# Fitting a nanobody to a helical face of DarP

The chemical problem at this site is that nonpolar side chains share their helices with acidic and basic ones. A binder has to cover the greasy surface while leaving nearby charges either paired or in water. The target is the dual-action ribosomal maturation protein DarP from Chromatiaceae, and the binder is a 113-residue nanobody.

Target sequence: MQLHDDELEYDDEDDQPQGPSKSQIKRDKLVLQALAERMASMPHHELERLNLSEATWVALDETPRIKDLRARKRHWKRIANLLEREDMEAVHVLIDGAEERERAATAHHHALERWRERLITEGDGAVTEFIEACPEVDRQQLRALVRAAQRDTERGKPDAPRKLFRFLRDSLD

Starting nanobody: DVQLVESGGGLVQPGGSLRLSCAASESIFRFSSMAWYRQGPGEQRELVAVITPLGTELYADSVKGRFTISRDNAKNMVYLLMSNLRPEDTAVYYCNRLTGTPWGQGTQVTVSS

Computed backbone of the complex, before any changes:
């Protein structure tokens, strides 16, 4: 009796019960197989809060020993069958959170790269904008690092641009 | 703000082909399983195909052998090549992360005899 997971997946309105519910979509066999592969790629400690059954843990831990592609496909199906008995709402939440953190980290890294590039290329104009965005920044150190990065860039050296990047990262969190 | 924009839909005769595209504004989707869904008139949204970060392709039985999902991580694109289209494939097609929301506007595919 696996009806509703008491979920907050507010799909629209009315029960027009013509197709699968959002809970059923989360347990679709294709979803479970894709998530099996994803979970097998994750460090054990990231999955610990899911309280997975011992059978599921054993299956996930077997993954590194399975190298043949067809055997891996069967392996995902096996884990998917085990996942049918797990709290898949918790799995979806955990993986979505991990992917959101990865997205945020990547976007942040690109923003830092863009700031560094602008500071090197535009100089004082970009410095003024950065100080406006981060008023607590050490202005003297920022200017010194920008000048060093400009000199290193002209000579093809990576050291000062890397130091500038780390400074920006630490300043913007 | 990552946005997903679907495109490539249109009107096509039965037996025809279309290639749908899904563009992401940033590269973060290389770590996510990506999926195509569809919603026909008066129907609920259904999963059509999935592609994992490792390149594993999974298909609903109704489209297996006719549709191909692919991704280009360098361009932040996901594609759905649809061949041998049938009137039953008429739907709005949506791209999304397997675990994620919200939904985009979708792209309409109409297969009309």

All structures and binding outcomes here come from computation, not measurement. Numbering runs sequentially along each chain rather than following an antibody scheme. Each design mutates the current lead, which at first is the starting nanobody.

## CDR1 and CDR3

The first mutation is Ile28→His, in CDR1, where isoleucine rests against the target's Arg103 and Thr106. When you put it into the binder, predicted affinity falls sharply. No reliable bound structure emerges, but a polar ring may be a poor substitute for aliphatic packing here.

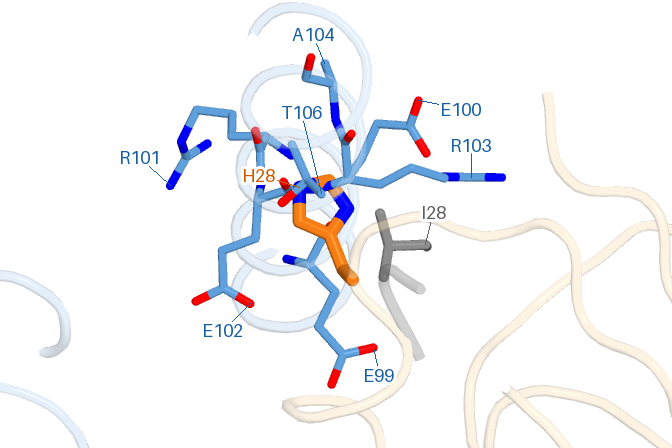
Ile28→His overlaid on the earlier pose, with the old side chain gray, the new one orange, and target residues including Arg103 and Thr106 blue. These views use one predicted model apiece and draw its polar contacts as dashes; the description keeps to bonds found in a majority of the models.

Thr99→Leu changes a CDR3 residue that touches the target's Asp96 and hydrogen-bonds to its Glu99. In this variant, predicted recognition is better, and it becomes the current lead. Leucine lies against target Ile25, Lys26 and Val31. The binder's Phe31 and Ser32 pick up target Arg103, and its Val50 meets target Leu30. The added nonpolar contact probably outweighs the loss of binder Arg97's salt bridges to target Asp96 and Glu99.

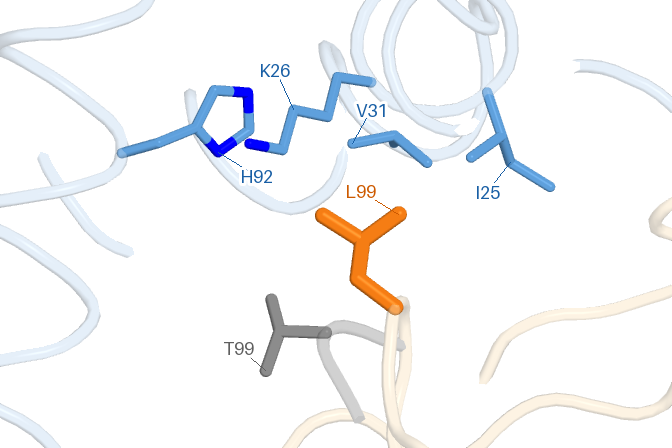
Thr99→Leu in the new pose, beside target Ile25, Lys26, Val31 and His92.

Next door, Leu98→Tyr replaces a side chain that sits on target Val31. Judged against the current lead, it confers diminished predicted binding. Tyrosine keeps that contact and reaches target Ala34 and Leu35, but the binder shifts, losing its hydrogen bonds to target Arg103 and Lys73 and the contact between its Val50 and target Leu30. The ring may be too bulky to fit without disturbing other contacts.

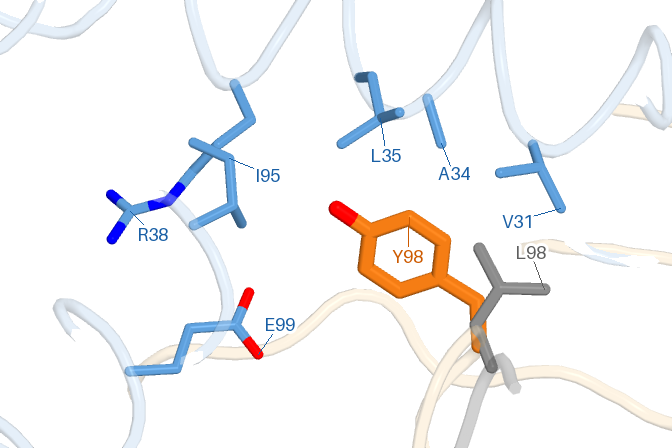
Leu98→Tyr with target Val31, Ala34 and Leu35.

## CDR2 around target Glu37, and CDR3

Thr52→Arg/Tyr59→Leu alters CDR2. Thr52 contacts target Ala34 and hydrogen-bonds to target Glu37, while Tyr59 only grazes target Leu30. With both mutations in the binder, expected affinity drops steeply, and there is no dependable model of the complex. Arginine may overcrowd the threonine's space, though the two effects can't be separated.

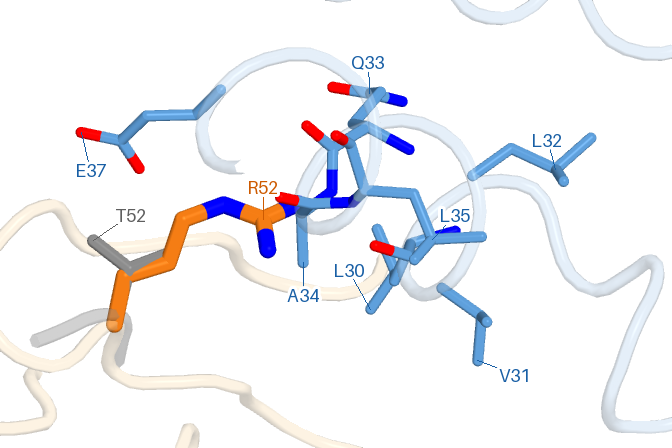
Thr52→Arg overlaid on the earlier pose, near target Ala34 and Glu37.

Thr56→Arg replaces another CDR2 hydrogen-bond partner of target Glu37. In this variant, modelled recognition is poorer. Arginine lies along target Glu37 and Trp76 without forming a salt bridge, and hydrogen bonds to target Arg103 and Lys73 disappear. A well-placed hydroxyl seems more useful here than an opposite charge on a long, flexible arm.

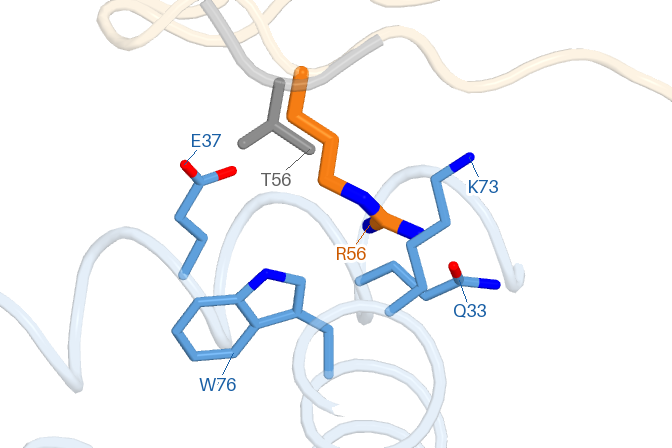
Thr56→Arg among target Gln33, Glu37, Lys73 and Trp76.

Thr56→Lys/Arg97→Tyr swaps that same threonine along with a CDR3 arginine that sits near the like-charged target Arg103. Relative to the current lead, the pair gives much weaker predicted binding, with no trustworthy placement on the target. Any relief of charge repulsion apparently fails to offset the cost of one or both mutations.

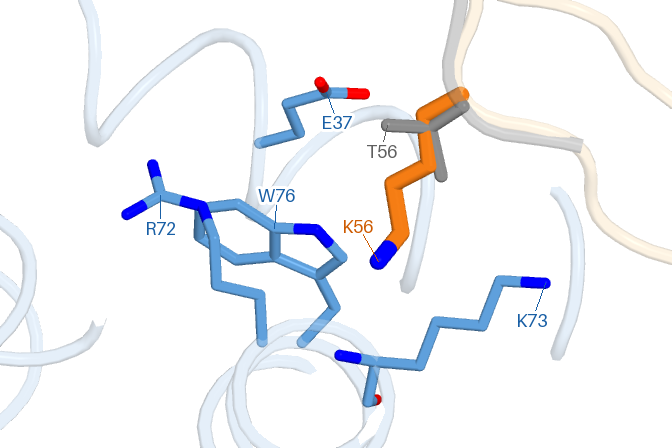
Thr56→Lys overlaid on the earlier pose, near target Glu37, Lys73 and Trp76.

Leu98→Trp/Leu99→Met changes both CDR3 leucines on target Val31, the second of which also touches target Ile25 and Lys26. When you make both, computed affinity falls a long way. The bound geometry is uncertain. Crowding by tryptophan would fit the tyrosine result, but methionine could contribute.

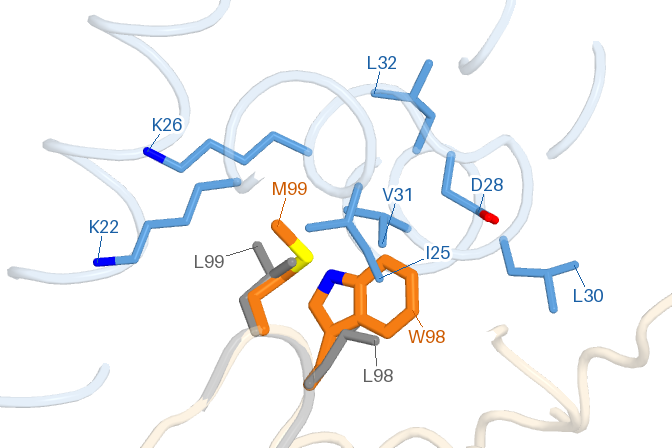
Leu98→Trp/Leu99→Met overlaid on the earlier pose, with target Ile25, Lys26 and Val31.

## Packing along the target helices

Leu58→Ile moves a branch point in CDR2, where leucine covers target Gln33 and Ala34. In this variant, predicted recognition is essentially intact, and the current lead keeps leucine. Isoleucine retains both contacts and adds target Leu30, which may balance interactions lost at target Arg103 and Lys73.

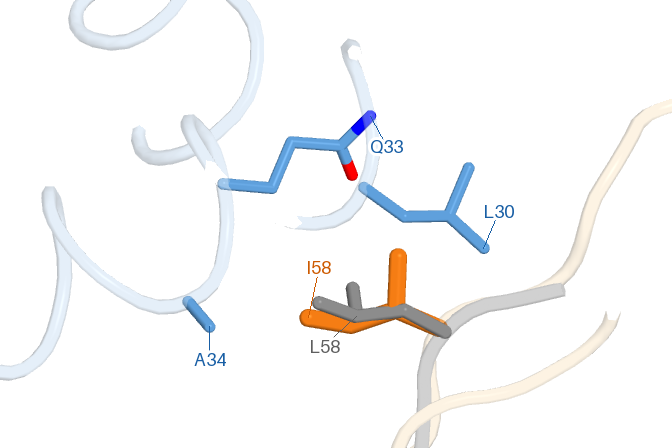
Leu58→Ile beside target Leu30, Gln33 and Ala34.

Thr52→Phe changes only the threonine that meets target Ala34 and Glu37. Compared with the current lead, it confers greatly diminished binding in the prediction, and no convincing complex forms. Like arginine, phenylalanine adds bulk and removes the hydroxyl, suggesting that this position needs a small hydrogen-bonding residue.

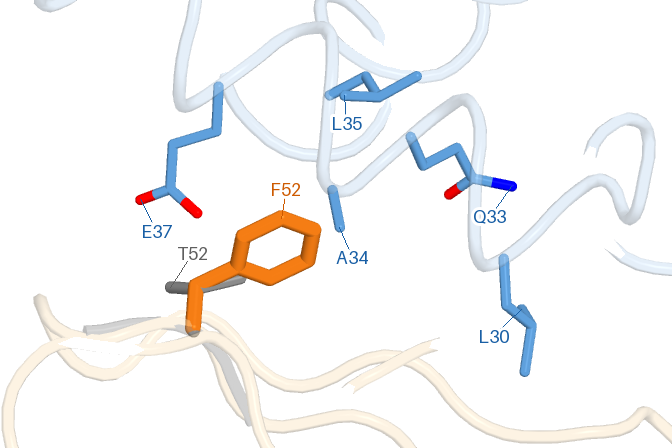
Thr52→Phe overlaid on the earlier pose, near target Ala34 and Glu37.

Back in CDR1, Ile28→Phe replaces a residue now leaning on target Arg103. Put it into the binder and expected affinity falls. The ring still touches that arginine, but the binder moves and its Phe31 loses contact there. Together with histidine, this suggests that rings fit less well than isoleucine.

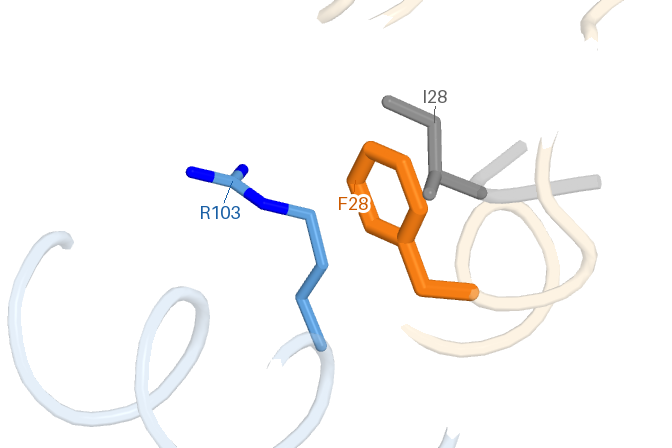
Ile28→Phe next to target Arg103.

Arg97→Tyr/Leu98→Gln changes the CDR3 residues near target Arg103 and on target Val31, respectively. In this variant, computed recognition is far poorer, and the binder can't be placed with confidence. A polar amide would plausibly cover valine poorly, but Arg97→Tyr may also be responsible.

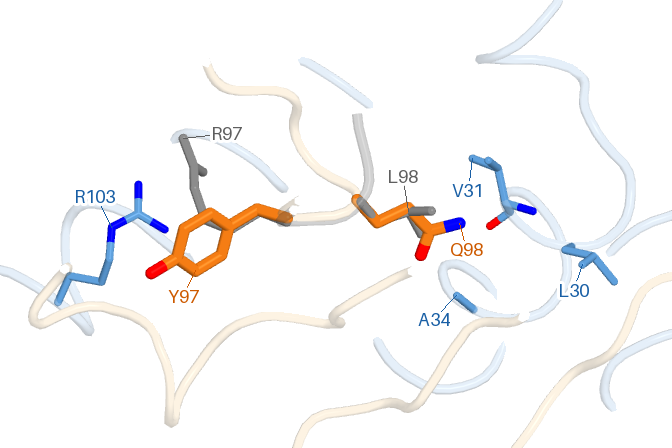
Arg97→Tyr/Leu98→Gln overlaid on the earlier pose, with target Val31 and Arg103.

Leu58→Val shortens the CDR2 side chain over target Gln33 and Ala34. Against the current lead, it confers much weaker predicted binding, leaving no reliable structure to inspect. Since isoleucine is tolerated and branches the same way, insufficient reach is the likelier cause.

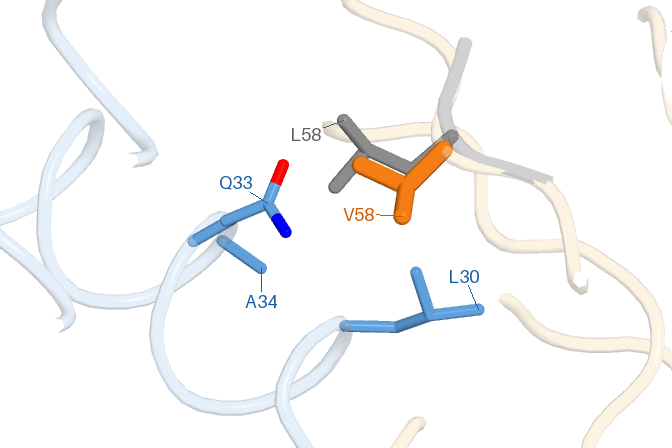
Leu58→Val overlaid on the earlier pose, beside target Leu30, Gln33 and Ala34.

Tyr59→Lys/Leu98→Phe replaces the tyrosine that brushes target Leu30 and the leucine on target Val31. When you introduce both, modelled affinity drops sharply. The contacts are too uncertain to interpret. Another ring at binder position 98 fits the crowding explanation, although lysine's effect isn't isolated.

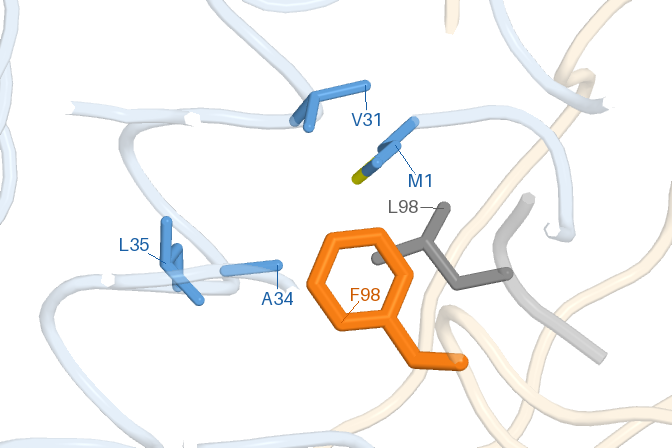
Leu98→Phe with target Val31, Ala34 and Leu35.

## The rim and center of the interface

Arg30→Asn changes a CDR1 residue that only skims target Thr106. In this variant, predicted recognition is better, so it joins Leu99 in the current lead. Asparagine makes no lasting target contact, and hydrogen bonds to target Arg103 and Lys73 are lost. The contacts don't explain this gain.

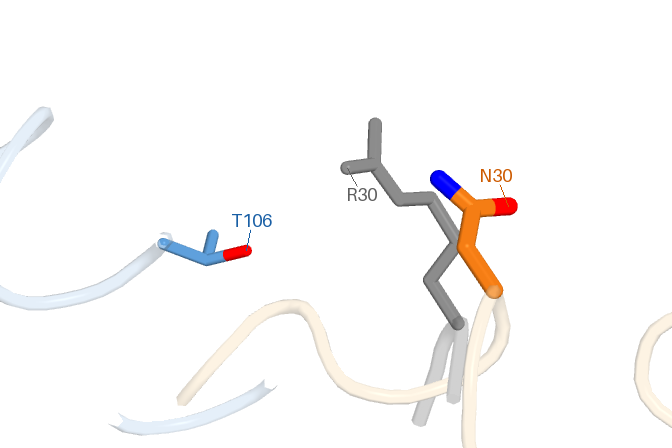
Arg30→Asn near target Thr106.

Val50→Ile/Thr101→Tyr enlarges a CDR2 residue resting on target Leu30 and a CDR3 residue with no persistent contact. Judged against the current lead, the pair confers improved predicted binding, and both are kept. Ile50 spans target Leu30 and Ala34, while Tyr101 just reaches target Arg103.

The binder also shifts. Its Arg97 moves away from target Arg103 and regains a salt bridge to target Asp96, its Phe31 meets target Glu99, and its Leu99 trades target Ile25 and Lys26 for Ile95. Fuller packing and better charge pairing may both help, but neither mutation can be credited alone.

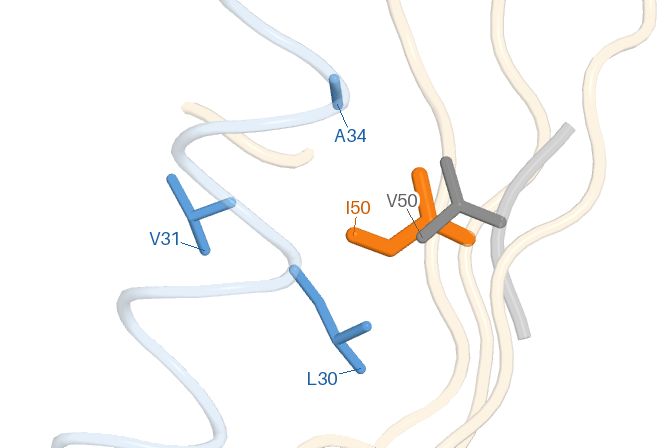
Val50→Ile beside target Leu30, Val31 and Ala34.

## The whole interface

The best design overall is Arg30→Asn/Val50→Ile/Thr99→Leu/Thr101→Tyr, predicted to bind far better than the starting nanobody.

Final sequence: DVQLVESGGGLVQPGGSLRLSCAASESIFNFSSMAWYRQGPGEQRELVAIITPLGTELYADSVKGRFTISRDNAKNMVYLLMSNLRPEDTAVYYCNRLLGYPWGQGTQVTVSS

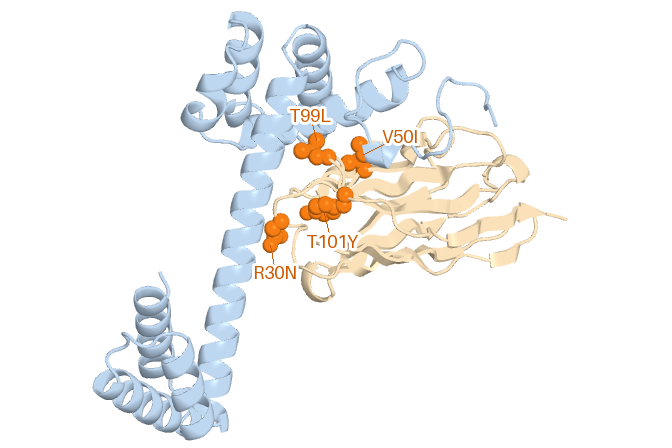
The final complex, with DarP pale blue, the nanobody pale orange, and side chains that differ from the start as orange spheres.

The predictions favor medium-sized aliphatic side chains over the target's Leu30, Val31 and Ala34, supplied by the binder's Leu47, Ile50, Leu58 and Leu98. Isoleucine also serves at binder position 58. At binder position 99, leucine is favored over threonine, and it ends up against target His92, Ile95 and Asp96.

Around that patch, the modelled interface gives the target's charges polar partners. Binder Thr52 and Thr56 hydrogen-bond to target Glu37, binder Arg97 pairs with target Asp96 and Glu99, and binder Ser32 also engages that Glu99. Target Arg103 forms a salt bridge with binder Glu26 and rests against binder Phe31.

In the binder, the predictions argue against rings at positions 28 and 98, bulk at 52, long cationic side chains at 56, and shortening 58 to valine. They favor side chains that fit closely over ones that simply reach more of the target.